# Fitting a nanobody to ComE operon protein 1

How does a binder grip a surface where oily and polar groups lie side by side? This site on the bacterial ComE operon protein 1 spans strand, helix and loop, mixing hydrophobic side chains with amides, carboxylates and exposed backbone. Covering the first kind pays, but burying the others costs energy unless they find partners.

The target: MKRLKSIITFSFVLMLISSAGFTTETSSKVNINKATIQELTQLPGIGESTAKNIVAYREKVGGFKTIDELKNVKGIGEKKFERIKDLITTEDKPKEKQNP

The starting nanobody (VHH): QVQLQESGGGLVQAGGSLRLSCAASERTSSLYGMGWFRQGPGKEREFAAAIGFFIGLRYYADSVKGRFTISRDNDKNTVYLQMNSLKPDDTAVYYCAAPSPKRRQFSPAPEEYEYWGQGTQVTVSS

The predicted pose of the binder on its target:
């Protein structure tokens, strides 16, 4: 039995907003199958070493099929994935036109 | 070599708004991003907001989220900081900054920024 679903939901949202010491906002998602090392390092908590691991993994497996596969990459655990999951995609990103 | 020039600072009543601008010299195509830092009276310089130039991701310190908005002019070397719902605690010198050319991670740490403007004073009266 879940202890308190609404508390867990609130904590999850607060963790996304406050866990990095800052909040993030984007107008388009990053395609992790095409992104460069430089682009990947602009994701929260992703440094050069982890960005290289992402590229190495996608080359090894022939591309990410789902964003959840990022959790298989060395240096990306559940906490990092939760911070970036809404910023990334495995498909070509749409052209930004509406919002940041 | 990049030169940064802030503008838009001044005196404003609590609850008011200001828009800061930071113009970079025309040779900024290699920049990793730009950000705003601030230093209040008797305080250390602290991160306020930043925008990454490769993915357009915007970062905000928790103290300014929902009140400040950073944006970049598309074909220009100008970044803006829209500051709404200003409070006396927002009183500070605001600095525009750009990261080191040898970027390793987009970071709020001021030591990761190589280029700095002269600063513009923002004073919020109660």
């Amino acid at each position: 039995m879940k202890r308190l679903k609404s508390i867990i939901t609130f904590s999850f949202v607060l963790m996304l907003i406050s866990s990095a010491g800052f909040t993030t906002e984007t107008s388009s998602k990053v395609n992790i199958n095409k992104a460069t090392i430089q682009e990947l390092t602009q994701l929260p908590g992703i440094g050069e070493s982890t960005a290289k691991n992402i590229v190495a993994y996608r080359e090894k497996v022939g591309g990410f099929k789902t964003i959840d596969e990022l959790k298989n990459v060395k240096g990306i655990g559940e906490k990092k994935f939760e911070r970036i999951k809404d910023l990334i995609t495995t498909e070509d990103k749409p052209k930004e036109k509406q919002n940041p | 070599q990049v030169q940064l020039q802030e503008s838009g600072g001044g005196l404003v009543q609590a609850g008011g708004s200001l828009r800061l601008s930071c113009a970079a010299s025309e040779r900024t195509s290699s920049l990793y991003g730009m950000g705003w830092f601030r230093q209040g009276p008797g305080k250390e310089r602290e991160f306020a907001a930043a925008i990454g130039f490769f993915i357009g991701l915007r970062y905000y310190a928790d103290s300014v989220k929902g009140r400040f908005t950073i944006s970049r002019d598309n074909d220009k070397n100008t970044v803006y900081l829209q500051m709404n719902s200003l409070k006396p605690d927002d009183t500070a010198v605001y600095y525009c900054a750009a990261p080191s050319p040898k970027r390793r991670q987009f970071s709020p740490a001021p030591e990761e920024y190589e280029y700095w403007g002269q600063g513009t004073q923002v004073t919020v009266s109660s």

Residues are numbered sequentially along each chain, not by an antibody scheme. All structures and binding outcomes here are computed predictions, not measurements. Each round alters the nanobody and is compared with the working design, the best so far.

## Round 1: p.Gly52Arg

Gly52, in the binder's CDR2 loop, only grazes target Gln42. What happens when it gains a long, charged side chain?

Result: The variant ranks far lower, and no reliable pose emerges. Arginine probably needs more room than this spot offers.

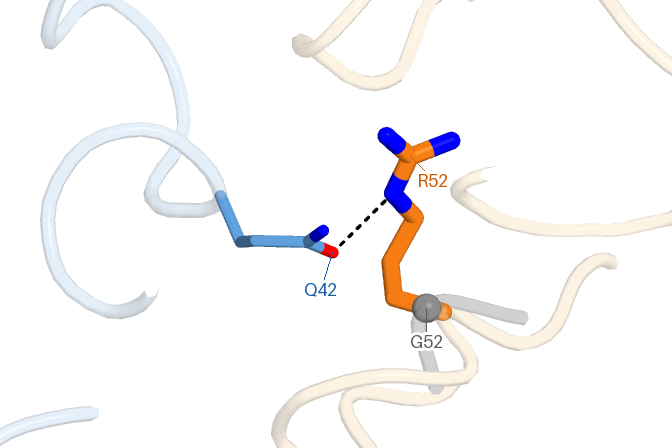
Close-up of p.Gly52Arg near target Gln42, with the old residue gray, the new one orange and the target blue. Only one of the repeated predictions is pictured each time, with dashes for its possible hydrogen bonds; the text follows the consensus of the predictions, so the two can differ.

## Round 2: p.Phe54Leu

CDR2's Phe54 rests against the target helix at Gln38, Glu39 and Gln42, and its backbone hydrogen-bonds to Gln42. How does leucine compare?

Result: The ranking is essentially unchanged, and the working design stays. Leu54 keeps the same partners, although the pose shifts and neighboring contacts rearrange. An aromatic ring seems dispensable here.

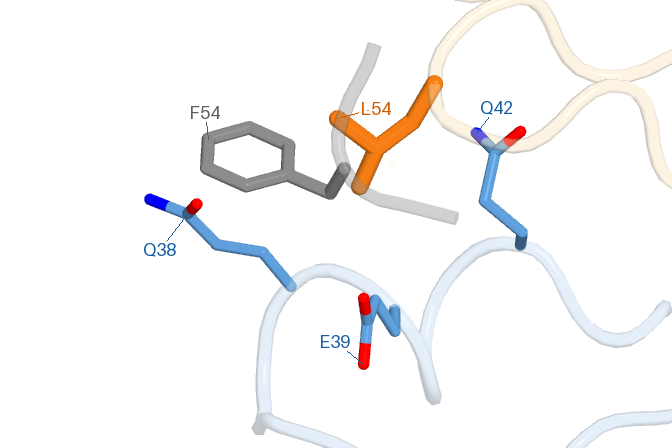
p.Phe54Leu beside target Gln38, Glu39 and Gln42.

## Round 3: p.Phe53His

Phe53, also in CDR2, merely brushes target Gln42. Does a smaller, polar ring make a difference?

Result: The predicted loss is large, with no convincing pose. So faint a contact cannot explain this; phenylalanine may support the loop's own shape.

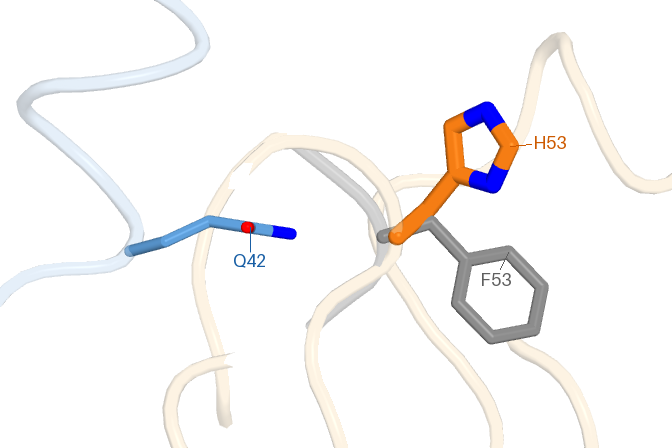
p.Phe53His near target Gln42, overlaid on the earlier pose.

## Round 4: p.Ile55Pro

CDR2's Ile55 nestles among target Val30, Glu39, Gln42 and Leu43, with a backbone hydrogen bond to Gln42. What does proline do here?

Result: By the model, binding is far less likely, and the placement is uncertain. Proline has no amide hydrogen and restricts the backbone, so it may disrupt that bond or distort the loop.

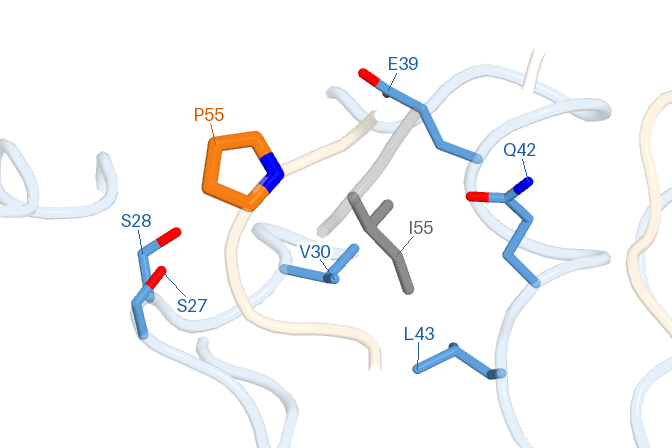
p.Ile55Pro overlaid on the earlier pose, with target Ser27, Ser28, Val30, Glu39, Gln42 and Leu43.

## Round 5: p.Leu57Ile

Leu57 of CDR2 touches target Thr24, Glu25, Thr26, Pro44 and Leu87. Does moving its branch point matter?

Result: The variant ranks higher and becomes the working design. Ile57 lies against Thr24, Gln42 and Pro44, while binder Phe106 now meets Gln42. Branching near the backbone may steady the loop, making fit more important than reach.

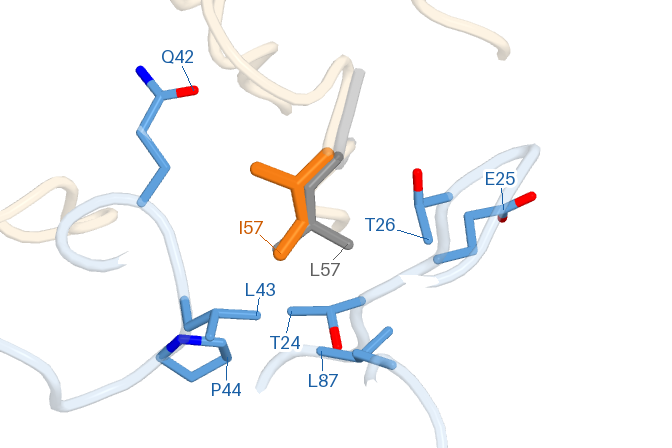
p.Leu57Ile among target Thr24, Glu25, Thr26, Gln42, Leu43, Pro44 and Leu87.

## Round 6: p.Arg58Tyr

Arg58 in CDR2 pairs backbone to backbone with Glu25 on the target strand. How does tyrosine fare?

Result: Binding is predicted to be weaker. Tyr58 keeps the backbone bond and leans on Glu25, while binder Phe54 loses touch with Glu39. Giving up a positive charge beside a carboxylate is a plausible cost.

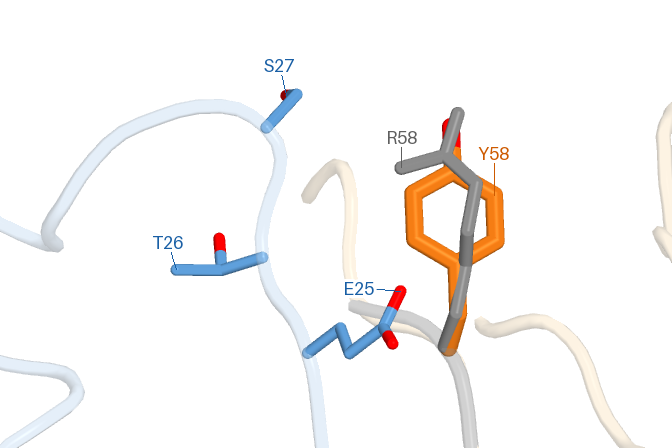
p.Arg58Tyr beside target Glu25, Thr26 and Ser27.

## Round 7: p.Gly56Arg and p.Tyr59Asn

In CDR2, Gly56 skims target Glu25, Thr26 and Gln42. Tyr59 covers Phe22 and Thr24 and hydrogen-bonds to the Gln42 backbone. What follows from changing both?

Result: The pair ranks far lower and yields no trustworthy pose. Arginine may crowd the loop, or asparagine may be too short to replace tyrosine; the effects cannot be separated.

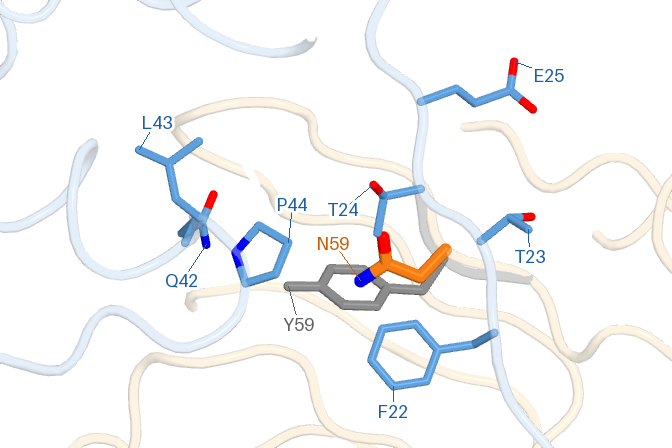
p.Tyr59Asn overlaid on the earlier pose, with target Phe22 to Glu25 and Gln42 to Pro44.

## Round 8: p.Phe54Met

Binder Phe54 still sits against target Gln38, Glu39 and Gln42. How does a flexible thioether compare with the ring?

Result: A predicted gain carries Met54 into the working design. Its partners are unchanged, and the backbone of binder Phe53 gains a hydrogen bond to Gln42. Methionine may let the loop settle, though the contacts say little about why it differs from leucine.

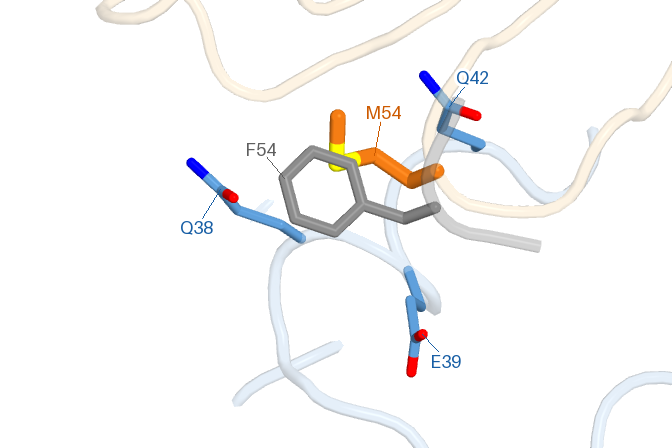
p.Phe54Met against target Gln38, Glu39 and Gln42.

## Round 9: p.Ile55Thr

Binder Ile55 touches both oily target residues, Val30 and Leu43, and polar ones, Glu39 and Gln42. What does a hydroxyl do in this setting?

Result: The variant is predicted to bind more tightly, and Thr55 is kept. It gives up Leu43 but retains the backbone bond and adds a side-chain hydrogen bond to Gln42. Threonine keeps isoleucine's branching while satisfying a polar neighbor, which probably outweighs lost contacts elsewhere, including the bond from binder Phe53.

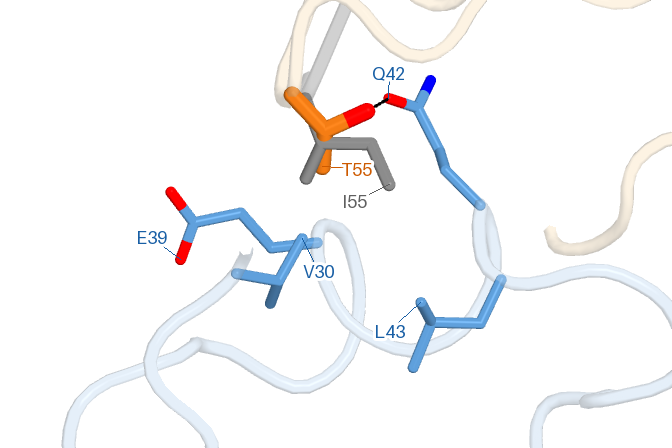
p.Ile55Thr among target Val30, Glu39, Gln42 and Leu43.

## Round 10: p.Ile57Met

Binder Ile57 now contacts target Thr24 and Leu43. What does a longer, unbranched chain bring?

Result: It ranks lower. Met57 also reaches Thr26 and Leu87, but neighboring binder Arg58 loses its packing and salt bridge with Glu25. As with leucine, wider reach apparently does not replace branching near the backbone.

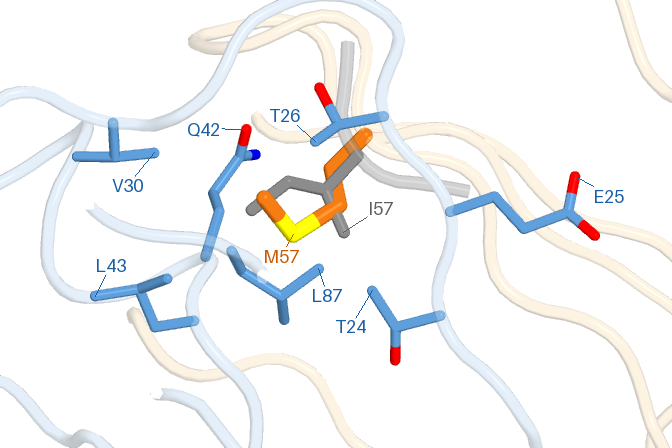
p.Ile57Met among target Thr24, Glu25, Thr26, Val30, Gln42, Leu43 and Leu87.

## Round 11: p.Pro108Phe

Pro108, in the binder's CDR3, lies on target Phe22. How does an aromatic partner for that ring perform?

Result: The model makes binding less likely. Phe108 still meets Phe22, but binder Phe106 leaves it and touches Gln42. Proline's compact rigidity may help hold CDR3 in position.

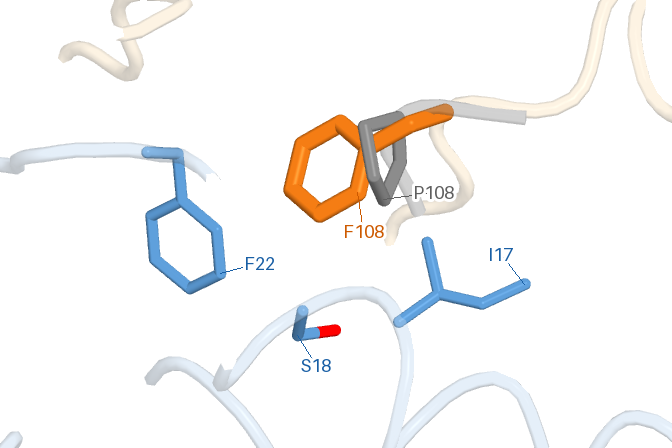
p.Pro108Phe near target Ile17, Ser18 and Phe22.

## Round 12: p.Tyr32Glu and p.Gly56Glu

Tyr32 in CDR1 hydrogen-bonds to the side chain and backbone of target Thr41, and both contacts and bonds to Gln42. Binder Gly56 grazes Glu25 and Thr26. What do two carboxylates do?

Result: A large predicted loss follows, without a dependable pose. Removing tyrosine's bonds or placing negative charge near Glu25 could each be responsible. Gly56 is never changed alone, so its role stays uncertain.

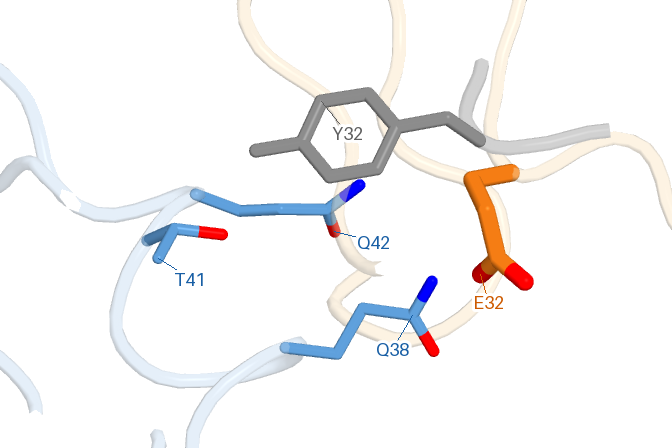
p.Tyr32Glu overlaid on the earlier pose, with target Gln38, Thr41 and Gln42.

## Round 13: p.Gly52Ala and p.Met54Phe

Binder Gly52 hardly reaches target Gln42, while Met54 lies along Gln38, Glu39 and Gln42. What comes of adding a methyl group and restoring the ring?

Result: The pair ranks higher, and both substitutions enter the working design. Ala52 presses on Gln42; Phe54 keeps Gln38 and Gln42 but not Glu39. Alanine may fill a small gap. Since methionine outranks phenylalanine in round 8, Ala52 is a tempting explanation, but no variant isolates it.

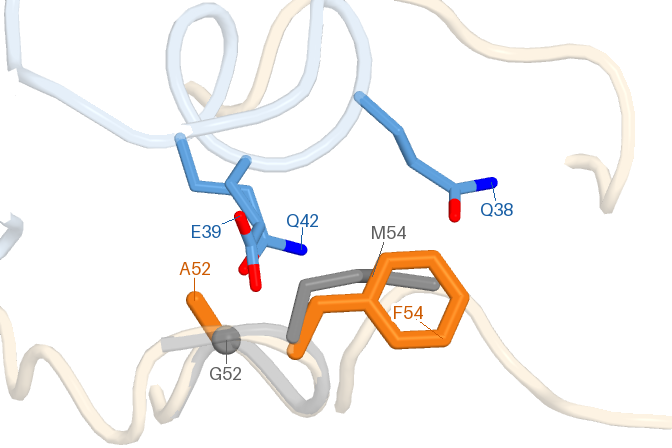
p.Gly52Ala and p.Met54Phe beside target Gln38, Glu39 and Gln42.

## Round 14: p.Phe106Tyr

CDR3's Phe106 pairs its backbone with that of target Thr41 and rests on Gln42. How much does one hydroxyl matter?

Result: The variant is predicted to bind far more weakly. Tyr106 keeps the backbone bond but loses the Gln42 contact. That hardly explains so large a drop; the hydroxyl may lack room or a partner.

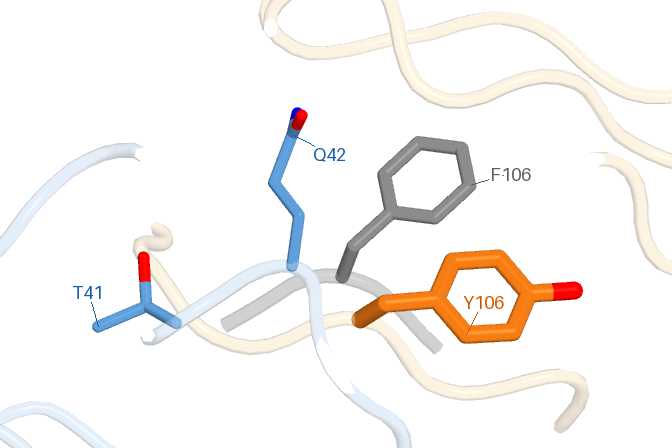
p.Phe106Tyr near target Thr41 and Gln42.

## Round 15: p.Ala52Asn

Binder Ala52 sits against target Gln42. What happens with an amide facing that amide?

Result: The design ranks far lower, with no credible pose. Together with arginine, this suggests a space that admits only the smallest residues.

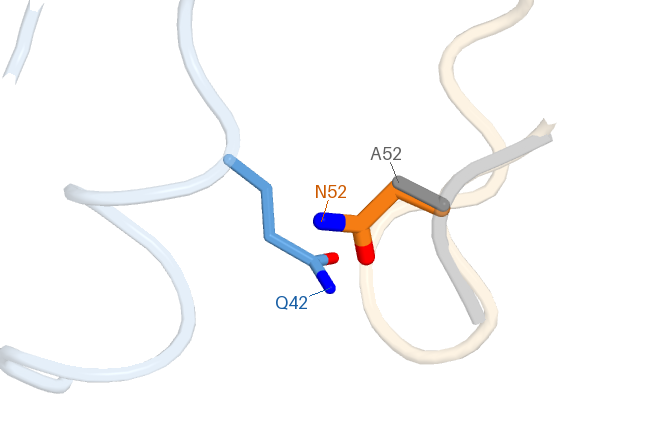
p.Ala52Asn near target Gln42, overlaid on the earlier pose.

## Round 16: p.Arg104Leu

Arg104 of CDR3 lies against target Glu48. Does replacing its charge with hydrocarbon change things?

Result: The ranking holds about level, so Arg104 stays. Leu104 touches Thr41 and Glu48 and forms a backbone hydrogen bond with Glu48. These contacts may offset the lost charge, or the position may matter little.

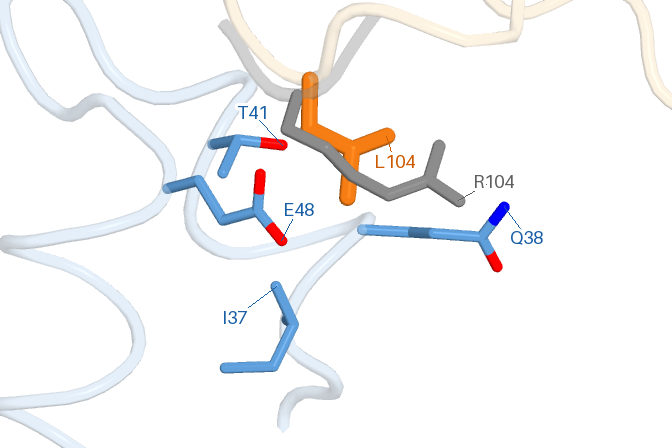
p.Arg104Leu with target Ile37, Gln38, Thr41 and Glu48, the old binder overlaid on the new pose.

## What this target asks of a binder

The best design overall carries p.Gly52Ala, p.Ile55Thr and p.Leu57Ile, with phenylalanine back at position 54. It ranks far higher than the start, and its predicted interface is confident.

The final sequence: QVQLQESGGGLVQAGGSLRLSCAASERTSSLYGMGWFRQGPGKEREFAAAIAFFTGIRYYADSVKGRFTISRDNDKNTVYLQMNSLKPDDTAVYYCAAPSPKRRQFSPAPEEYEYWGQGTQVTVSS

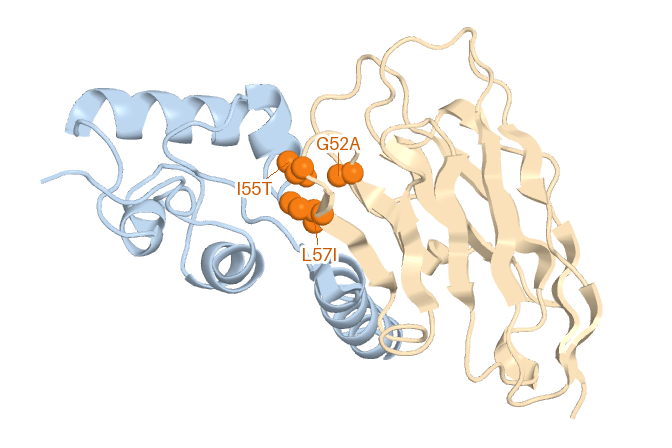
The final complex, with the target pale blue, the binder pale orange and side chains that differ from the start as orange spheres.

The predictions favor surrounding target Gln42, using binder Tyr32, Ala52, Phe54, Thr55, Tyr59 and Phe106. Position 52 suits a tiny residue, 54 accepts several hydrophobic ones, and 55 prefers threonine's hydroxyl. At 57, isoleucine's branching wins over leucine or methionine.

Along the target strand, the modelled binder pairs the backbones of Arg58 and Tyr60 with Glu25 and Thr23. Arg58 also forms a salt bridge with Glu25, while Tyr59 and Pro108 cover target Phe22.

The predictions disfavor larger residues at binder position 52, histidine at 53, proline at 55, tyrosine at 58 or 106, and phenylalanine at 108. Keeping Tyr32, Gly56 and Tyr59 is prudent, although that evidence comes only from paired substitutions.